Scientist: The target is a thioredoxin family protein, and this is its sequence: MKLLVFTKKDCPNCPPAKKLAKDLEKDFLVVIYDISEVDSLAEAQFYGVMSTPSLILVDEYDKEIRSWRGTTPSKEEILKYKS
The starting binder, which is our first template, reads: DSEEEIKEFLEKVLEIILRKLEKLERTGKDNPEPIQQAMRSFVRVMILAEEAGMEDDPRIRELERRIRRRFVRLRRRRRDDGDRRRRRRRRRSD
Structures and binding effects alike are computed here, inferred from how a structure prediction model scores the interface, and none is measured. Round one makes four replacements in the binder: F to Y at position 9, K to E at 12, I to L at 16 and S to N at 41. In helix 1, F9 packs against the target's V38, L41, A42 and Q45, K12 pairs with its D39, and I16 covers its A42, E43 and F46. In helix 2, S41 hydrogen-bonds to its Q45. Are these expected to enhance affinity or reduce it?

Colleague: To reduce it, by a large margin, so the template stays. The model finds no trustworthy placement for the variant, so there are no new contacts to read. E12 would put a negative charge near the target's D39, a likely problem, but four changes came together and none can be blamed alone.

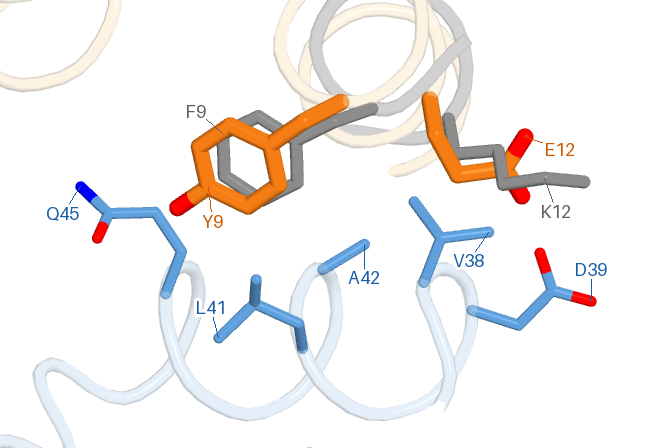
Close-up of F to Y at position 9 and K to E at position 12, old side chains gray and new ones orange, with the target's V38, D39, L41, A42 and Q45 in blue. Only one of the repeated predictions is pictured each time, with dashes for its possible hydrogen bonds; the text counts only contacts that most of the models share.

Scientist: Next, I to T at 16, K to W at 20, P to V at 34 and S to L at 41. K20, in helix 1, packs on the target's F46, bonds to Y47 and pairs with D62. P34, in helix 2, rests on its K63. Rank this against the template: which binds more strongly?

Colleague: The template, by a wide margin in the predictions, and it is kept. Again the variant's pose can't be trusted. Tryptophan has no charge to offer the target's D62, which may contribute, though the other three changes cloud the picture.

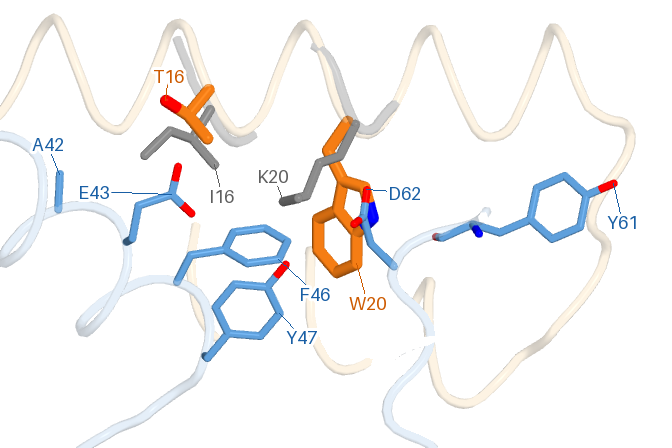
Close-up of K to W at position 20 and I to T at position 16, laid onto the earlier design's pose, with the target's A42, E43, F46, Y47, Y61 and D62.

Scientist: Round three: E to T at 5, K to Y at 23, E to L at 33 and S to N at 41. E5 has no steady contact. K23 hydrogen-bonds to the backbone of the target's E60, and E33, at the start of helix 2, pairs with its K63. What is the predicted effect on complex formation?

Colleague: Strongly disfavoured, so the template holds. No reliable interface emerges. Leucine can't keep E33's charge pairing with the target's K63, one plausible cost among several.

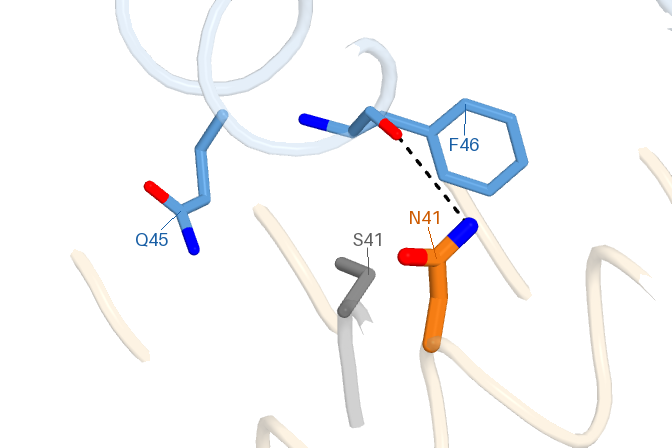
Close-up of S to N at position 41, with the target's Q45 and F46.

Scientist: Now E to Q at 8, I to F at 16, N to E at 31 and E to Y at 33. E8 only grazes the target's V38, and N31, in the loop between helices, only grazes its K63. Would this set damage the interface?

Colleague: Yes, binding is predicted to suffer badly, and the template is unchanged. The model commits to no pose. Phenylalanine is bulkier than the isoleucine it replaces against the target's A42, E43 and F46, so crowding is possible but unproven.

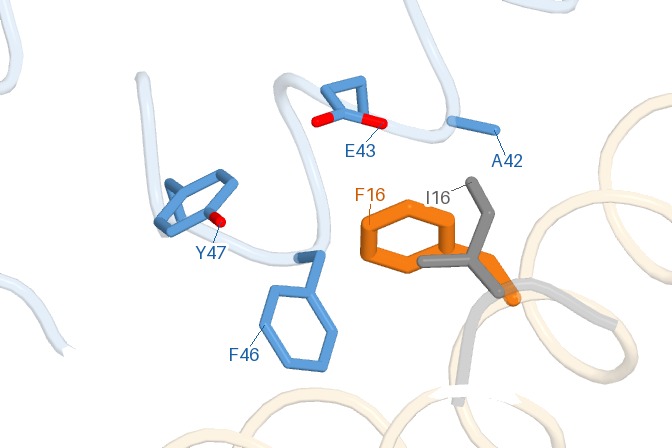
Close-up of I to F at position 16, with the target's A42, E43, F46 and Y47.

Scientist: A single replacement, then: T to S at 27, in the loop, where T27 packs on the target's Y61. Enhancing or reducing?

Colleague: Expected to be neither, so the template stays. S27 still packs on the target's Y61. The two side chains are both small and polar, which probably explains the tie.

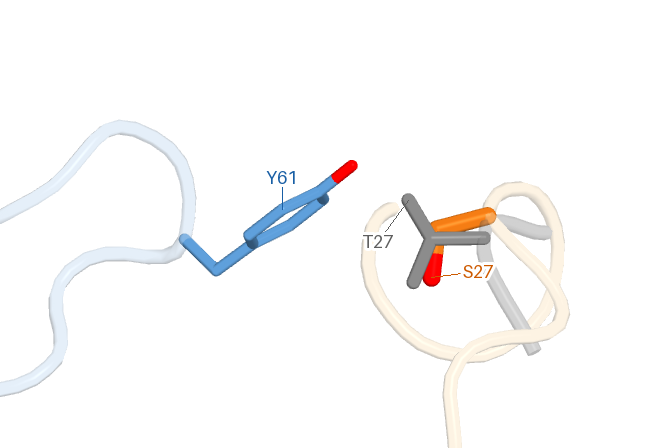
Close-up of T to S at position 27, with the target's Y61.

Scientist: Round six: F to P at 9, I to V at 17, K to N at 29 and R to S at 44. I17 packs on the target's F46, K29 on its Y61, and R44 just brushes its Q45. Which ranks higher, variant or template?

Colleague: The template is predicted to bind more strongly, and it remains. P9 keeps only V38 of F9's four target neighbours, while V17 and N29 hold their contacts. S44 touches nothing steadily, and S41 loses its bond to the target's Q45. Proline's smaller, non-aromatic side chain probably covers less, though the changes aren't separated.

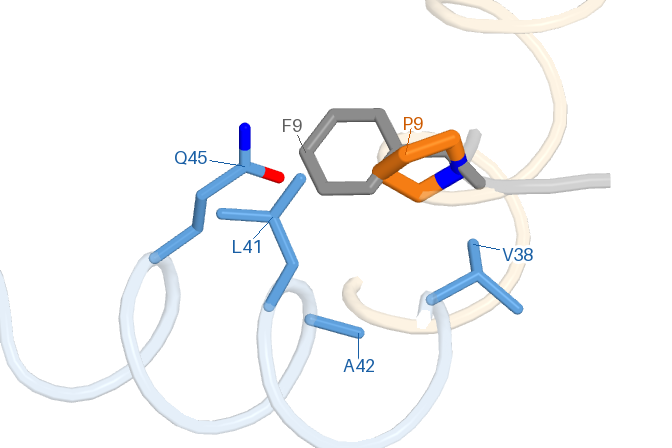
Close-up of F to P at position 9, with the target's V38, L41, A42 and Q45.

Scientist: Next, K to V at 20, Q to L at 37 and A to Y at 38. Q37, in helix 2, packs on the target's F46 and Y47, and A38 lightly meets its F46. How should complex formation fare?

Colleague: It is predicted to be heavily disfavoured, and the template stands. There is no dependable pose to inspect. Valine removes the positive charge that K20 offers the target's D62, a reasonable suspect in a mixed set.

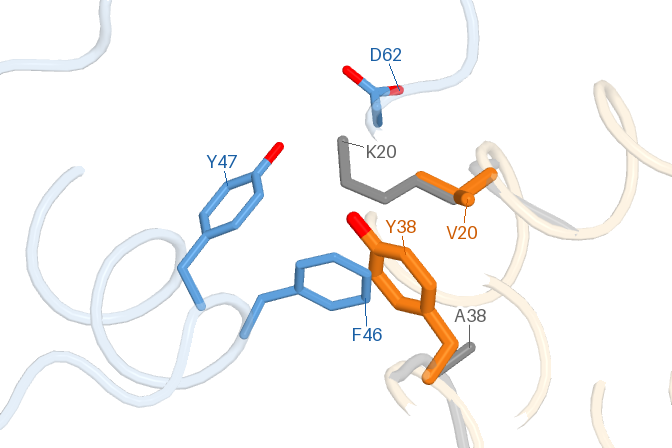
Close-up of K to V at position 20 and A to Y at position 38, laid onto the earlier design's pose, with the target's F46, Y47 and D62.

Scientist: What about F to Y at 9, K to E at 20 and K to I at 23? Does that trio damage the interface?

Colleague: Yes, severe damage is predicted, so nothing carries forward. The placement is unreliable once more. E20 would set a negative charge against the target's D62, likely repulsive, but its share of the loss can't be isolated.

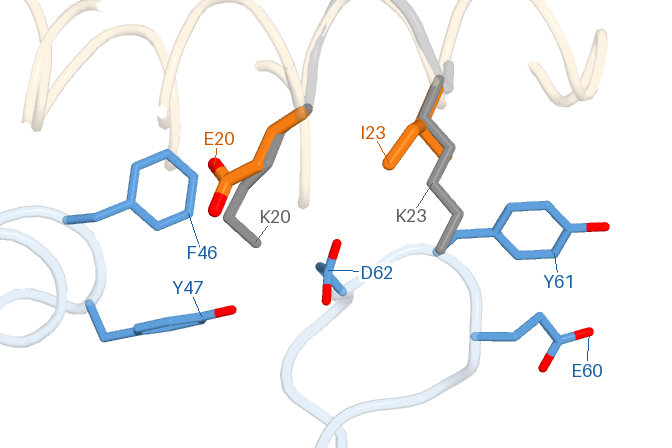
Close-up of K to E at position 20 and K to I at position 23, laid onto the earlier design's pose, with the target's F46, Y47, E60, Y61 and D62.

Scientist: F to V at 9, on its own this time. Is it expected to raise affinity or lower it?

Colleague: To lower it, plainly though not drastically, and the template is kept. V9 packs only on the target's L41. S41 trades its bond to the target's Q45 for one to the backbone of F46. With nothing else changed, the loss belongs to this replacement, probably because valine is too small to cover what phenylalanine covers.

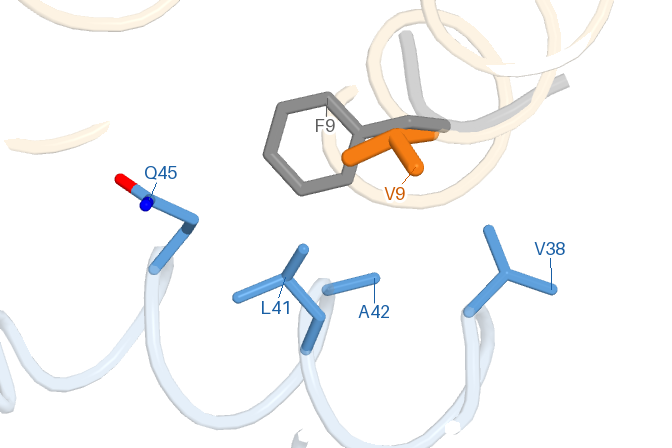
Close-up of F to V at position 9, with the target's V38, L41, A42 and Q45.

Scientist: Another single: Q to R at 37, where Q37 packs on the target's F46 and Y47. Which binds more strongly, this or the template?

Colleague: The variant, by the predictions, and it becomes the new template. R37 keeps both packing contacts and adds a salt bridge to the target's D62 and a hydrogen bond to that residue's backbone. E33 gives up its pairing with K63 and now bonds to the backbone of E64, with the like charge of E64 close by. Arginine's positive charge likely suits this acidic patch.

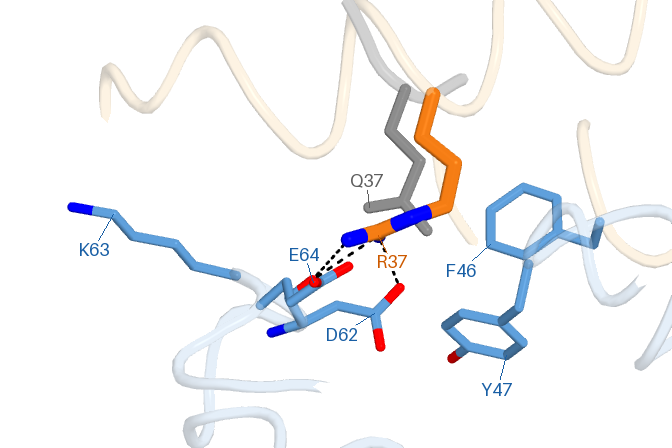
Close-up of Q to R at position 37, with the target's F46, Y47, D62, K63 and E64.

Scientist: On that template: S to M at 2, I to V at 16, I to V at 17 and G to I at 28. S2 and G28 make no steady contact, while I16 and I17 pack as before. What is predicted for complex formation?

Colleague: It is favoured, so all four replacements join the template. Both valines keep their predecessors' contacts, and M2 and I28 still touch nothing steadily. K20 gains a salt bridge to the target's E43, K23 one to D62 and R37 one to E64. F9 loses A42, and two backbone bonds go, E33's to E64 and R37's to D62. The added charge pairs may explain the gain, but not which replacement brought it.

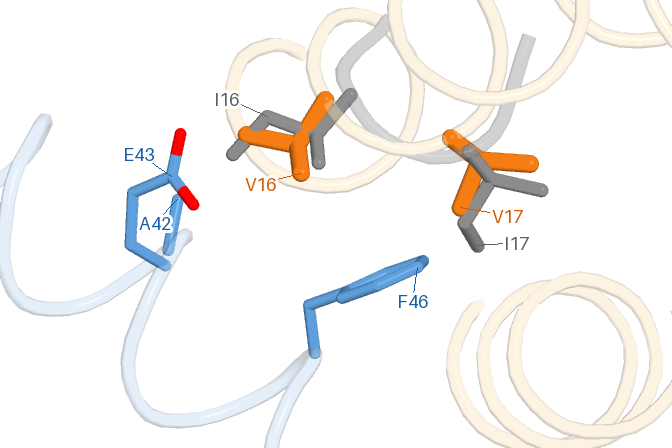
Close-up of I to V at positions 16 and 17, with the target's A42, E43 and F46.

Scientist: P to S at 34 alone, then. P34 packs on the target's K63. Does the swap harm the interface?

Colleague: No, binding is predicted to hold level, and the template keeps its proline. S34 makes only slight contact with the target's Y61, D62 and K63, while E33 regains its salt bridge to K63. That may offset the lost packing.

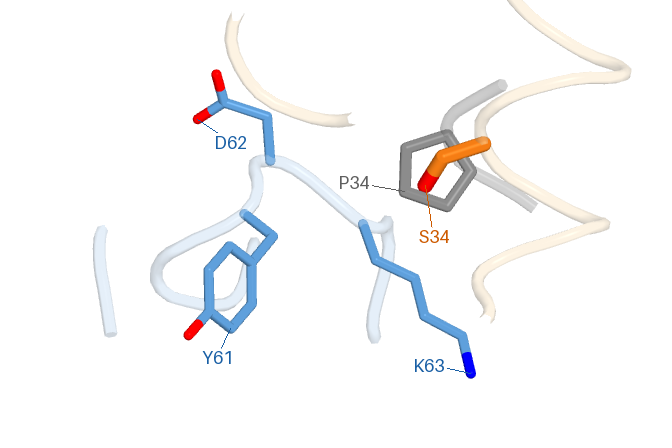
Close-up of P to S at position 34, with the target's Y61, D62 and K63.

Scientist: Next come T to S at 27, R to G at 44 and I to V at 60. R44 now hydrogen-bonds to the backbone of the target's Q45, and I60, in helix 3, touches nothing steadily. Enhancing or reducing?

Colleague: Strongly reducing, by prediction, so the template remains. S27 still packs on the target's Y61, but G44 and V60 have no steady contact. F9 loses Q45, K29 loses Y61 and N31 loses K63, though K23 gains packing on D62. Glycine has no side chain to replace arginine's bond, yet that alone hardly accounts for so large a drop.

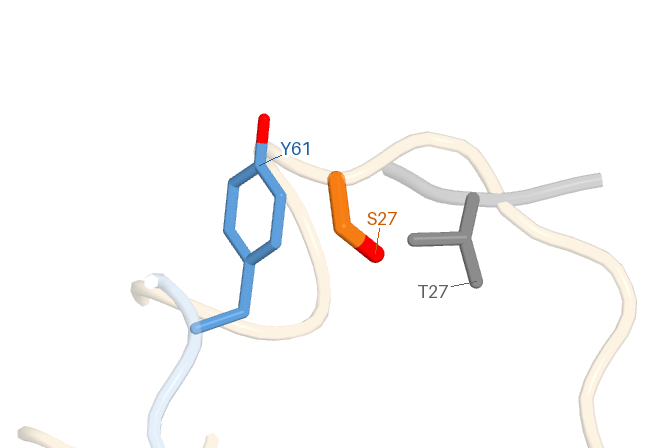
Close-up of T to S at position 27, the old binder laid onto the new pose, with the target's Y61.

Scientist: Now D to S at 30, P to S at 34 and I to V at 67. D30, in the loop, and I67, in helix 3, have no steady contact, and P34 packs on the target's K63. How does this rank against the template?

Colleague: The variant is predicted to be stronger, so all three changes are carried forward. The contacts don't explain why. S34 merely skims the target's K63, and S30 and V67 reach nothing steadily. K23 packs on D62 but drops its bond to E60's backbone, K29 leaves Y61 and E33 no longer packs on K63.

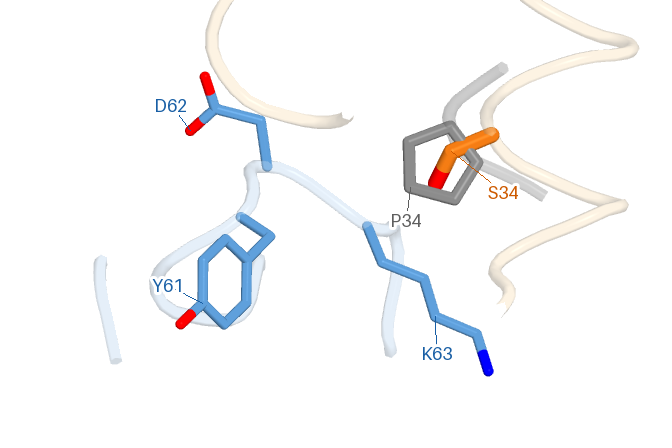
Close-up of P to S at position 34, with the target's Y61, D62 and K63.

Scientist: On this newer template: E to D at 8, R to Y at 19, R to Y at 37 and S to E at 41. E8 packs on the target's V38, and R19 pairs with its E43. R37 packs on F46 and Y47, bonds to Y47's backbone and pairs with E64, with R69 nearby. What happens to complex formation?

Colleague: It is predicted to be strongly disfavoured, and the template stays. No firm pose survives. Two arginines that pair with acidic target residues become uncharged tyrosines, a likely but unseparated cost.

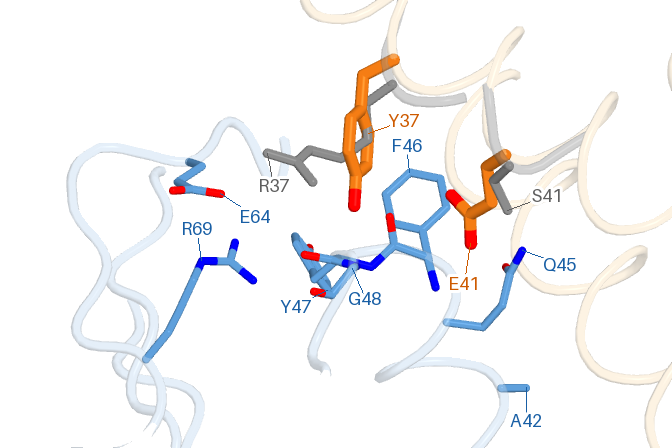
Close-up of R to Y at position 37 and S to E at position 41, laid onto the earlier design's pose, with the target's A42, Q45, F46, Y47, G48, E64 and R69.

Scientist: T to S at 27 returns by itself, with T27 still packed on the target's Y61. Any damage this time?

Colleague: No, binding is predicted to hold, neither better nor worse, and the template keeps its threonine. S27 packs on the target's Y61 too, so the small difference in size seems not to matter.

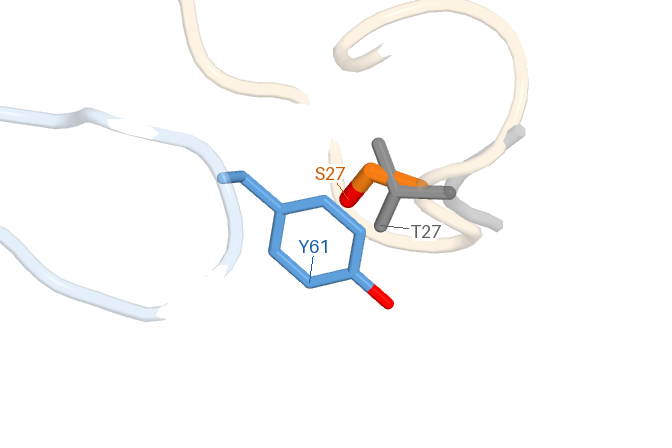
Close-up of T to S at position 27, with the target's Y61.

Scientist: Then V to Y at 13, K to Y at 23, S to W at 34 and R to L at 37. V13 packs on the target's A42 and Q45, and K23 packs on Y61 and D62 and pairs with D62. Enhancing or reducing?

Colleague: Reducing, and heavily, in the predictions, so the template is untouched. The model can't place the variant credibly. Losing positive charge at both 23 and 37, opposite acidic residues, probably hurts, but two bulky aromatics arrive elsewhere as well.

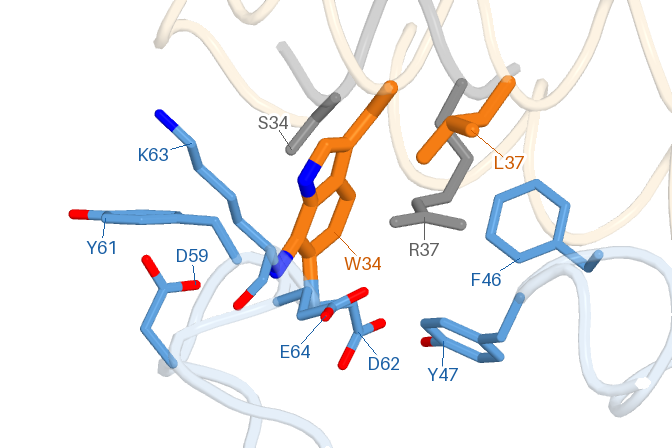
Close-up of R to L at position 37 and S to W at position 34, with the target's F46, Y47, D59, Y61, D62, K63 and E64.

Scientist: Next, F to L at 9, T to R at 27, N to F at 31 and E to A at 33. F9 packs on the target's V38, L41 and Q45, while N31 and E33 only brush K63. Which is stronger?

Colleague: The template, by a large predicted margin, and it stays. The variant has no convincing pose. Leucine lacks phenylalanine's aromatic ring, which may matter at 9, but the set can't be untangled.

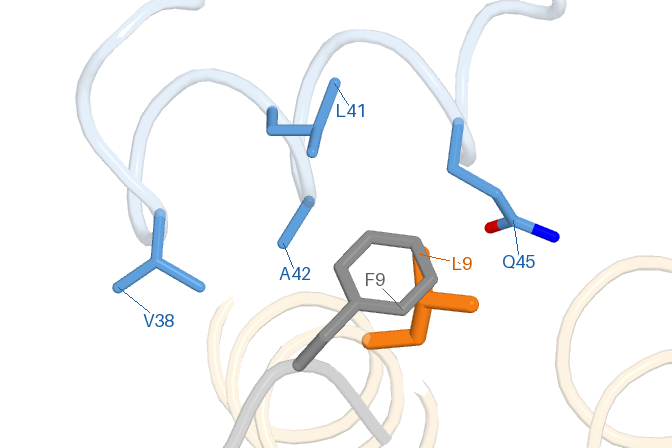
Close-up of F to L at position 9, laid onto the earlier design's pose, with the target's V38, L41, A42 and Q45.

Scientist: And T to S at 27, N to L at 31, E to S at 33 and R to Q at 37, with the old contacts as already described?

Colleague: Complex formation is predicted to be strongly disfavoured, so the template is retained. The interface can't be resolved with confidence. Q37 gives up the charge that pairs with the target's E64, a likely loss, though the starting binder held a pose with glutamine there, so the combination matters.

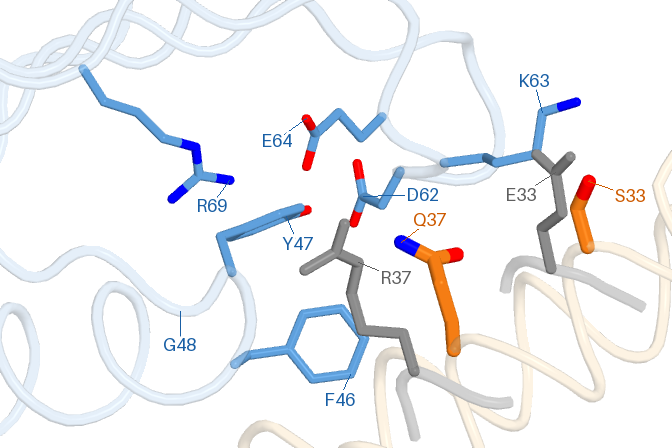
Close-up of R to Q at position 37 and E to S at position 33, with the target's F46, Y47, G48, D62, K63, E64 and R69.

Scientist: So which design is the overall best?

Colleague: The template set in round fourteen, predicted to bind far more strongly than the starting binder. Its sequence is: DMEEEIKEFLEKVLEVVLRKLEKLERTIKSNPESIQRAMRSFVRVMILAEEAGMEDDPRIRELERRVRRRFVRLRRRRRDDGDRRRRRRRRRSD

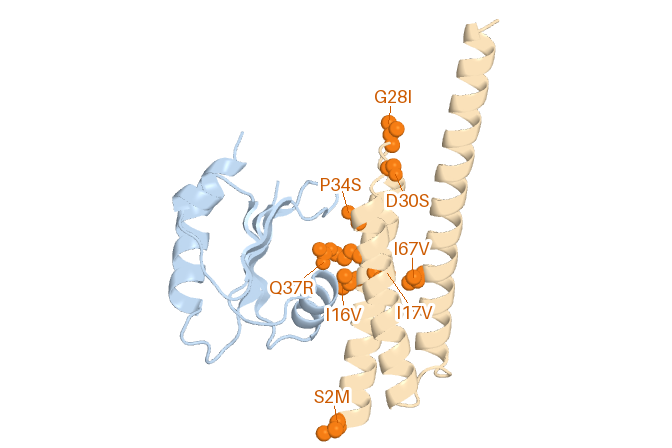
The whole final complex, target pale blue and binder pale orange, with the side chains that differ from the start as orange spheres.

Scientist: What does this target want from a binder?

Colleague: The predictions favor a greasy strip in helix 1 flanked by positive charge. Position 9 wants phenylalanine against the target's V38, L41 and Q45. Valine alone weakens it, and no set carrying tyrosine, leucine or proline there does well. Positions 13, 16 and 17 carry valine against A42, Q45, E43 and F46. At 16, sets with leucine, threonine or phenylalanine all fail, but always in company.

Scientist: And the charges?

Colleague: Lysine at 12 faces the target's D39, lysine at 20 its E43 and D62, lysine at 23 its D62, and arginine at 19 its E43. Arginine at 37 pairs with E64 and packs on F46 and Y47, and it has the clearest support, since it improved the prediction alone. Avoid acidic or uncharged side chains at these positions, with the caution that the failures at 12, 19, 20 and 23 all came in mixed sets.

Scientist: Where is there freedom?

Colleague: At 27, serine matches threonine against the target's Y61. At 34, serine matches proline when tested alone. Position 41 is best left as a small serine, bonded to Q45 and packed on F46, since every set that changed it did badly, though never by itself.